The target, a Daphnia protein with a cell wall hydrolase SleB domain: MTENVSLDRSTPQGKQNYDILKKTLIGEAASESEEGQRAIFWVIYNRVRGNNTYWYDAFEGNNIVGVCLAKHQFECWNPGEESDDLIKNLNTSWAKKKMAEIDEWLPRVFEEQNPIGECDHYNNPNKKEDWKELSCINNLDFVKTIGNHHFYRTKPI

The starting nanobody, numbered sequentially along its chain: QVQLQESGGGLVQAGGSLRLSCAASRSNIDIRKMNWYRQPPGMQRELVATILMGDVTNYADSVKGRFTISRDRARNTVYLQMNSLKPEDTGVYYCNAKIEDRWTGDENEYWGQGTQVTVSS

The predicted pose of the binder on its target:
């Protein structure tokens, strides 16, 4: 078992990976279907496996925690207003219910097919701000839409 | 510059409780990660508890179930509630934080000076 992508809550790294990932899914996709949330998990997984230093936080290293907390990669963790809002939302009964729903499938996520293959990016194409980073990247292939999100793969060189 | 100040250490009988505090010296920061370490007499410093963004926590096996890390964001303070203390919990307790300045985006690691915890039989 590769510890950097482990979701085994009986280990310190696995518990941190699981807990941060679940909260990231709330921040990025609370209103999306289970399929949409699974797809975002696989983007995070693919980023860990891709080992791109721009995709993970140097303090946390190349693991699920480091990918989720990487600066400028997942808006919900951006310092200031975004992370303050996420923390407030996580304390609501609504968010706790959504996290309980994620607990029904996340422990078994590796038993299901990866719906997005090697995709390492996504956005909501109807949100102007979501294009800000992607418009600076000219080697992405669109792969598919799930819910409100478009998923993209970095082209092979 | 950020400074971390521990408090709440002292002498306590086995089975007792203490609450340690670690306060950051300024506002307009994000505490991205806070750790409590301890250094038992004659031993190397060891990680006791961690709190990450979103209040995600982890504990060393030796303290799991007895210690609780938490924080008060309004006061920029992190706590370690230590219950059912044992003589083996004796040591200097240090807070360690990875902090981002909200204005500059700079991230730095800071250590407190430590607070002594002594648990007698």
């Amino acid at each position: 078992m590769t510890e950097n992508v482990s979701l085994d809550r009986s280990t310190p790294q696995g518990k941190q990976n699981y807990d941060i990932l679940k909260k990231t899914l709330i921040g990025e996709a609370a209103s999306e279907s289970e399929e949409g949330q699974r797809a975002i998990f696989w983007v995070i997984y693919n980023r860990v496996r891709g080992n791109n230093t721009y995709w993970y936080d140097a303090f946390e290293g190349n693991n699920i925690v480091g990918v989720c907390l990487a600066k400028h990669q997942f808006e919900c963790w951006n310092p200031g207003e975004e992370s303050d809002d996420l923390i407030k939302n996580l304390n609501t009964s609504w968010a706790k219910k959504k996290m309980a729903e994620i607990d029904e499938w996340l422990p078994r996520v590796f038993e299901e097919q990866n719906p997005i293959g090697e995709c390492d990016h996504y956005n909501n194409p109807n949100k102007k701000e979501d294009w800000k980073e992607l418009s600076c990247i000219n080697n992405l292939d669109f792969v598919k839409t799930i819910g409100n999100h478009h998923f993209y793969r970095t082209k092979p060189i | 510059q950020v400074q971390l100040q521990e408090s709440g250490g002292g002498l306590v009988q086995a089975g007792g409780s203490l609450r340690l505090s670690c306060a950051a010296s300024r506002s307009n920061i994000d505490i991205r990660k806070m750790n409590w370490y301890r250094q038992p007499p004659g031993m190397q410093r060891e990680l006791v508890a961690t709190i990450l963004m979103g209040d995600v926590t982890n504990y060393a096996d030796s303290v799991k179930g007895r210690f609780t890390i938490s924080r008060d964001r309004a006061r920029n303070t992190v706590y370690l509630q230590m219950n059912s203390l044992k003589p083996e919990d004796t040591g200097v307790y240090y807070c360690n934080a990875k902090i981002e300045d909200r204005w500059t985006g700079d991230e730095n690691e800071y250590w407190g000076q430590g607070t002594q915890v002594t648990v007698s039989s």

The site spanned the target's helical residues P12, K15, Q16, D19, I20, K23, V65, L69, W77, S83, D84 and I87, and its loop residues D57, F59, E60, K71 and P79. Below, mutated residues belong to the nanobody and their contact partners to the target. All structures and binding changes were predictions, not measurements.

The first trial checked D30→A in silico, and it looked like a downgrade from the starting design. In CDR1, D30 had rested against P79 and hydrogen-bonded to the G80 backbone. Alanine could not be placed reliably, so perhaps those contacts outweighed any repulsion from the nearby D84.

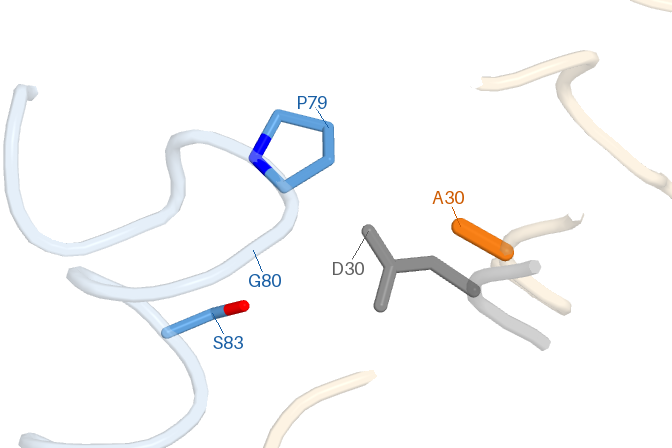
D30→A near P79, G80 and S83, with the old side chain in gray, the new one in orange and target residues in blue. The close-ups each come from a single predicted structure, whose polar contacts are dashed; the description keeps to bonds found in a majority of the models.

The G54→W variant probably bound far less strongly. This CDR2 glycine had hydrogen-bonded to K23 through its backbone. Tryptophan gave no trustworthy binding mode, plausibly because such a close approach left little room for its rings.

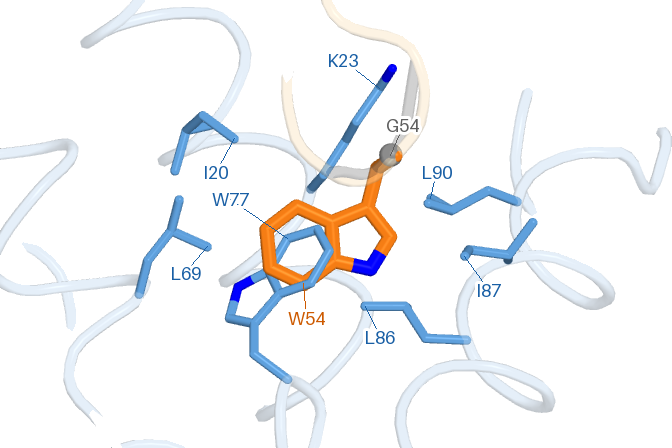
G54→W laid onto the earlier pose, among I20, K23, L69, W77 and I87.

M53→A was expected to lose affinity. The methionine had reached from CDR2 to L69 and W77, a hydrophobic patch suited to a long, flexible side chain. Alanine was presumably too short to cover it, and the complex became uncertain.

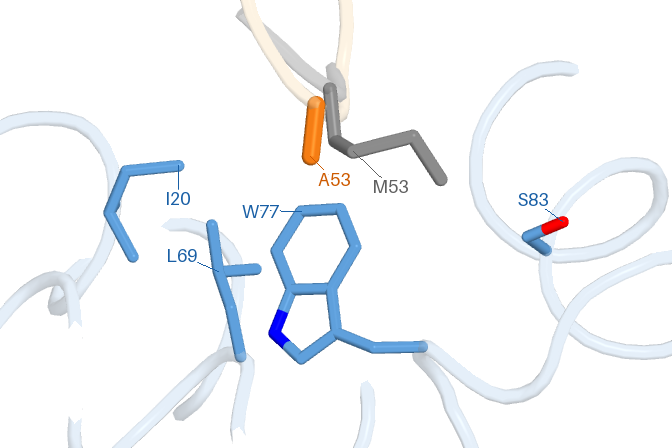
M53→A beside I20, L69, W77 and S83.

For E100→Y, the predicted outcome was about the same affinity. In CDR3, E100 had formed a salt bridge with K71 and touched P79. Tyrosine lay against both, and the nanobody's R32 picked up P79, so packing may have compensated for the lost charge pair. The starting design remained the current lead.

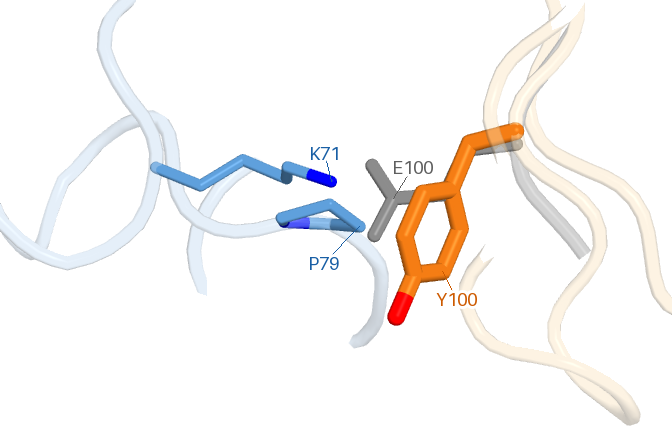
E100→Y with K71 and P79.

By the predictions, L52→P + G54→R + N58→H + G105→H was a large loss. These positions had supplied L52's packing against Q16 and I20, along with hydrogen bonds to K23, P12 and K71. No dependable pose emerged, and the blame could not be divided.

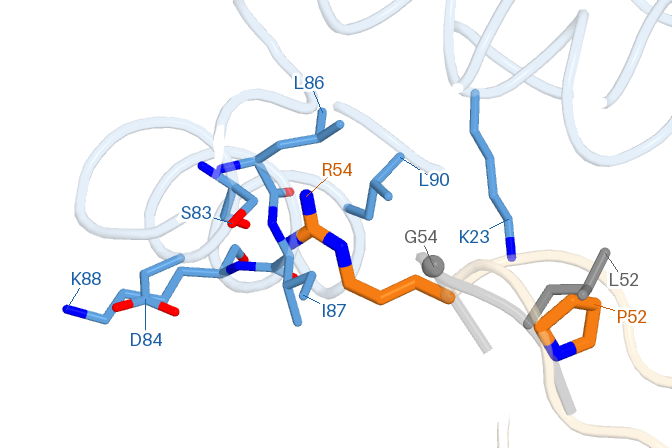
G54→R and L52→P laid onto the earlier pose, with target residues including K23, D84 and I87.

Versus the current lead, R32→F was modelled to bind far worse. The CDR1 arginine had hydrogen-bonded to the L69 backbone, something a phenyl ring cannot do. The variant's position on the target was left unresolved.

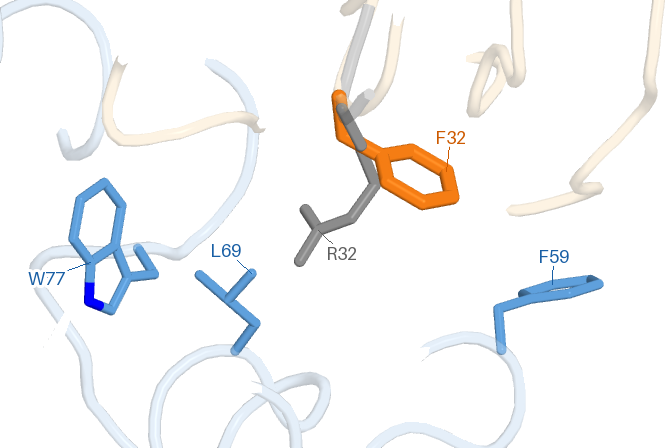
R32→F near F59, L69 and W77.

In silico, N58→T looked like an upgrade. The CDR2 asparagine had touched Q16 and hydrogen-bonded to the P12 backbone. Threonine instead nestled against K15 and Q16 and hydrogen-bonded to Q16, suggesting that a compact, branched side chain suited this helix face. This variant became the current lead.

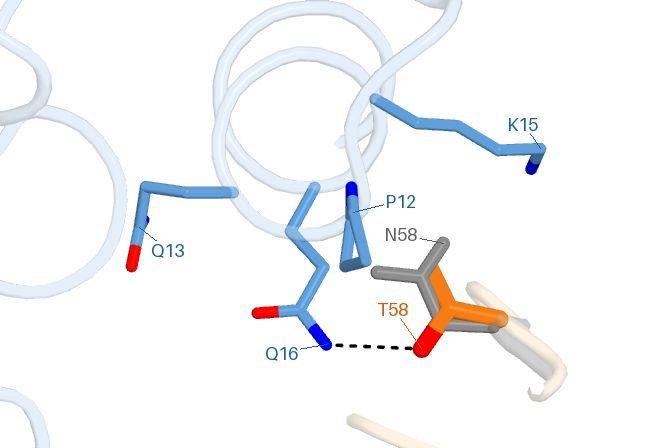
N58→T with P12, Q13, K15 and Q16.

The L52→Y variant probably bound much more weakly. Leucine had fitted against Q16 and I20 from CDR2, whereas tyrosine yielded no convincing complex. Its rigid ring may have been too large for the space.

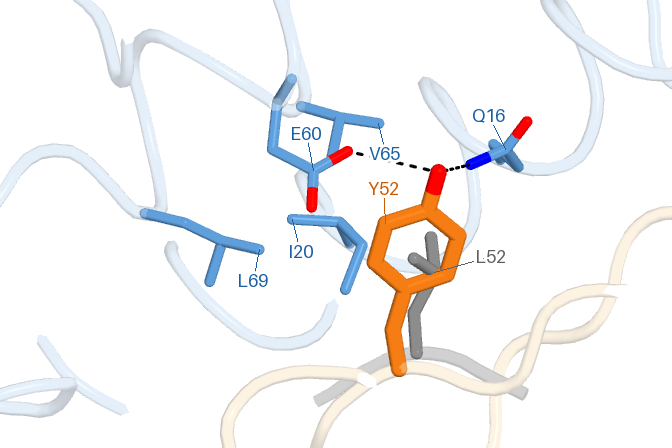
L52→Y among Q16, I20, E60, V65 and L69.

K33→R was expected to gain affinity. In CDR1, lysine had made a salt bridge with E60. Arginine kept it, added a hydrogen bond to Q16 and leaned on F59, probably because its broad guanidinium group could serve several neighbors. R33 joined T58 in the current lead.

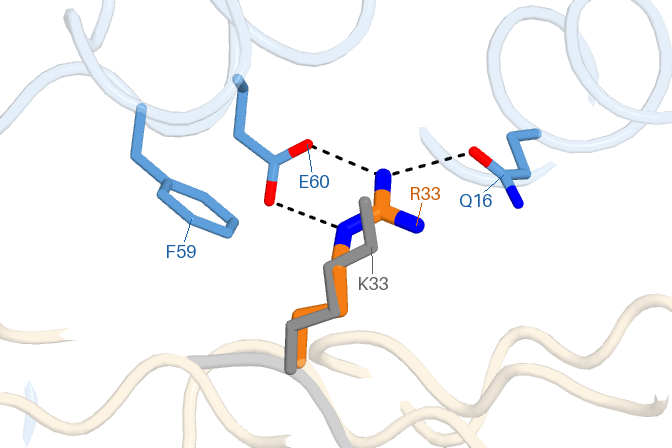
K33→R with Q16, F59 and E60.

For L52→F, the prediction was a steep loss of affinity. Leucine's fit against Q16 and I20 again gave way to an uncertain pose. Phenylalanine lacks tyrosine's hydroxyl, so the ring itself seemed to be the trouble.

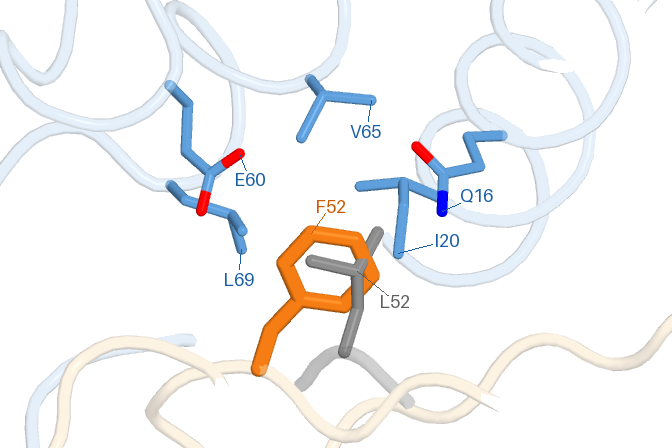
L52→F among Q16, I20, E60, V65 and L69.

As computed, D30→E + T58→K + K98→I + E100→K was a major setback. The old residues had contacted P79, the P12–Q16 stretch, F59 and K71, respectively. The new lysines could have been repelled by K15 and K71, but without a reliable structure that remained a guess.

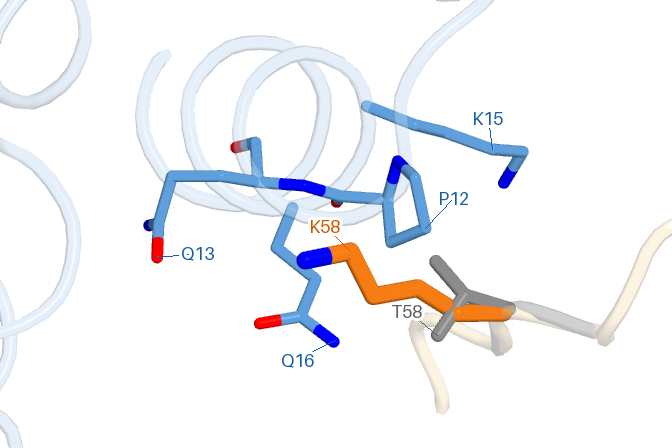
T58→K laid onto the earlier pose, beside P12, Q13, K15 and Q16.

Against the current lead, D55→E + R102→I + W103→E + E107→Y was predicted to bind better. In CDR3, E107 had sat near the like-charged D57, whereas tyrosine hydrogen-bonded to D57 and lay against it and F59. Position 55 still only grazed K23, I102 gave up arginine's faint contact with G80, and position 103 stayed unengaged.

Elsewhere, framework R73 gained a salt bridge with D84 and E100 settled against K71, while G105 lost its bond to K71. Replacing repulsion with a hydrogen bond was an appealing explanation, but Y107 was never tested alone. All four mutations were carried forward.

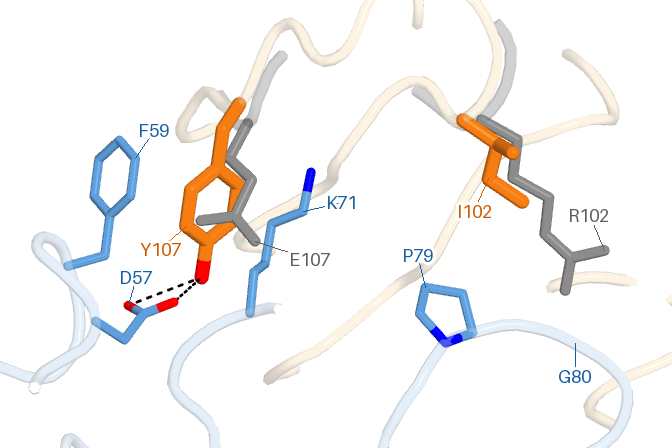
E107→Y and R102→I with D57, F59, K71, P79 and G80.

Checked in silico, D30→Q + L52→G + T57→S + T58→S looked like a severe downgrade. Q30 still met P79, but G52 abandoned leucine's contacts with Q16, I20 and V65. S57 lost the backbone hydrogen bond to K15, and S58 only brushed Q16. Trimming CDR2 had apparently stripped away much of its grip.

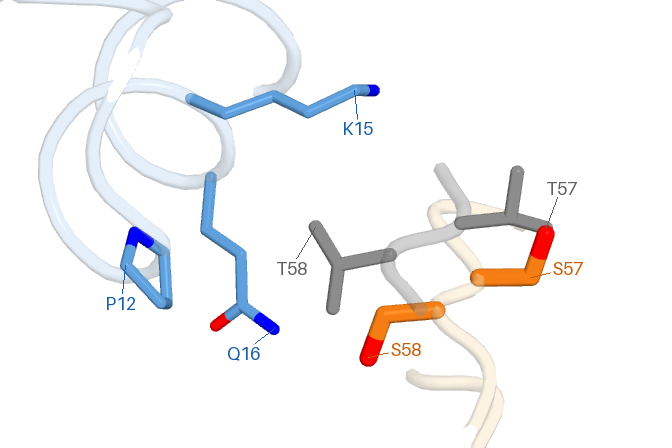
T58→S and T57→S near P12, K15 and Q16.

The G54→P + T57→F + Y107→A + N108→F variant probably bound far less tightly. Proline kept the bond to K23 and added contacts with I20, W77 and I87, but M53 shifted from L69 and W77 to I87, and D30 left P79. F57 lost the bond to K15, A107 retained only F59, and position 108 stayed marginal. Proline may have displaced its neighbor, though the other losses could also explain the result.

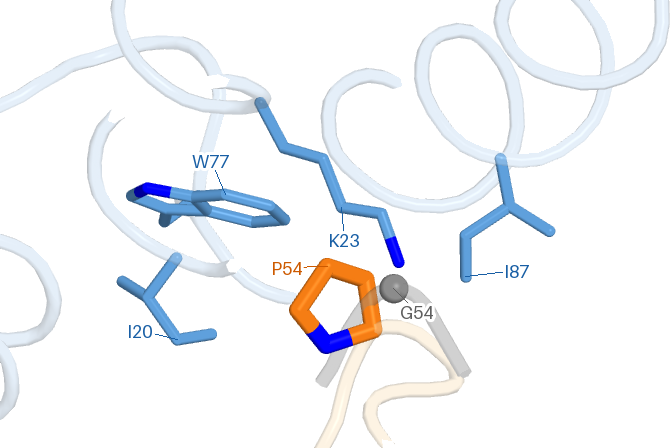
G54→P among I20, K23, W77 and I87.

T58→V was expected to roughly keep the current lead's affinity. Valine has threonine's shape without the hydroxyl, and it touched P12 and Q16 while giving up K15 and the Q16 hydrogen bond. Nearby, L52 traded Q16 for L69, and V56 picked up Q16. Shape seemed to matter more than that bond, and the current lead kept T58.

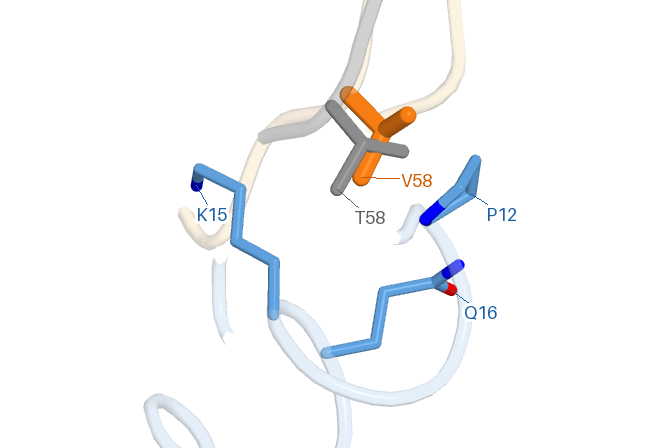
T58→V with P12, K15 and Q16.

For M34→A + L52→I + T58→F + Y107→K, the predicted outcome was a sharp drop in affinity. Position 34 made no lasting contact either way, I52 lost V65, and F58 kept only P12. K107 formed a salt bridge with D57, and E55 formed one with K23 as G54's bond to it broke. R73 and E100 also lost packing against I87 and K71. The new charge pairs apparently could not offset the poorer fit.

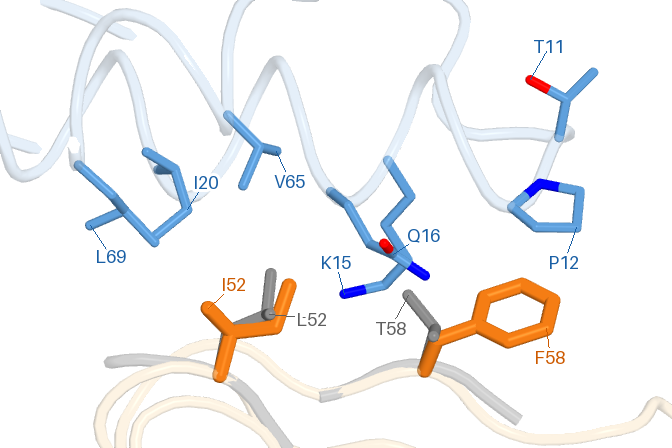
L52→I and T58→F with target residues including P12, K15, Q16, I20 and V65.

The modelling made R32→S a loss for binding. Arginine had been hydrogen-bonding to the backbones of L69 and W77, while serine merely skimmed E60, although K98 gained a bond to the F59 backbone. Together with the phenylalanine result, this suggested a need for both reach and hydrogen-bond donors.

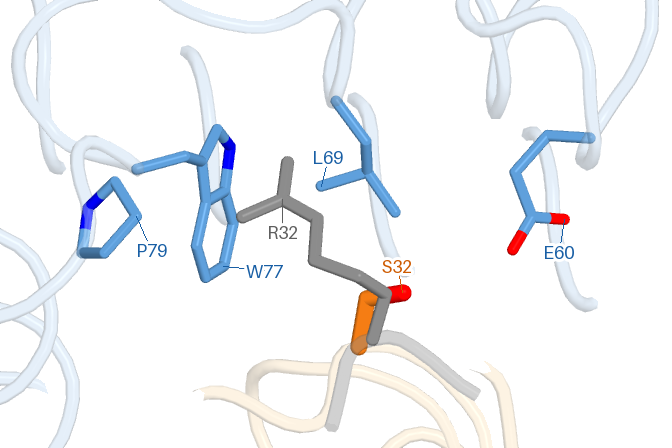
R32→S near E60, L69, W77 and P79.

Compared with the current lead, V56→N + T57→E + T58→E + N108→W was computed to bind far worse. V56 had covered D19, I20 and K23; asparagine kept I20 and hydrogen-bonded to Q16 and K23. E57 and E58 also bonded to Q16, giving up their predecessors' K15 contacts, while W108 hardly met F59. L52 left Q16 and I20 for E60, and R33 lost its Q16 bond. Despite a new salt bridge from R32 to D57, the polar contacts seemed a poor exchange for packing.

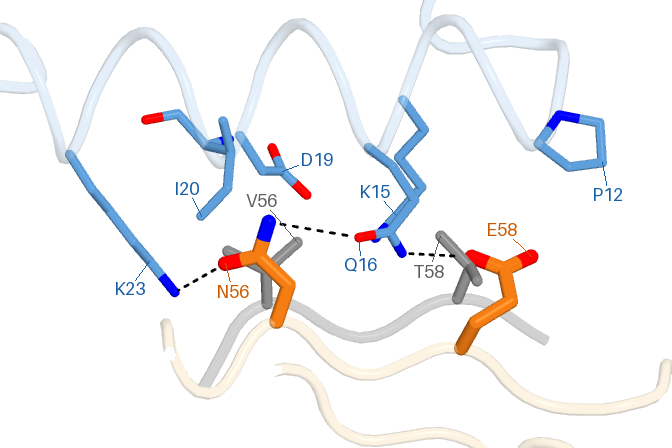
V56→N and T58→E with P12, K15, Q16, D19, I20 and K23.

The best design overall carried K33→R + D55→E + N58→T + R102→I + W103→E + E107→Y. It was predicted to bind far better than the start, with a confidently modelled interface.

Its sequence: QVQLQESGGGLVQAGGSLRLSCAASRSNIDIRRMNWYRQPPGMQRELVATILMGEVTTYADSVKGRFTISRDRARNTVYLQMNSLKPEDTGVYYCNAKIEDIETGDYNEYWGQGTQVTVSS

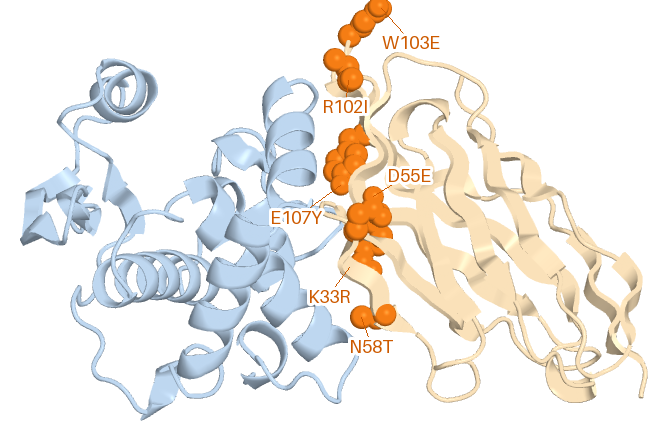
The final complex, with the target in pale blue, the nanobody in pale orange and side chains that differ from the start as orange spheres.

For this target, the predictions favored a closely fitted CDR2: leucine at 52 against Q16, I20 and V65, methionine at 53 over L69 and W77, glycine at 54 beside K23, and a small branched threonine or valine at 58. V56 and T57 completed that surface, though neither was varied alone. In CDR1, they favored aspartate over alanine at 30, and arginine at both 32 and 33, the first reaching the target's backbone and the second linking Q16 and E60.

Around the edge, position 100 accepted glutamate or tyrosine beside K71. Tyrosine at 107 appeared to suit D57 and F59, with support only from combined mutations, while K98 met F59 and R73 met D84 and I87. The predictions argued against aromatic rings at 32, 52 and 54, against shortening 30, 32 or 53, and, more tentatively, against trading CDR2's packing for extra polar contacts.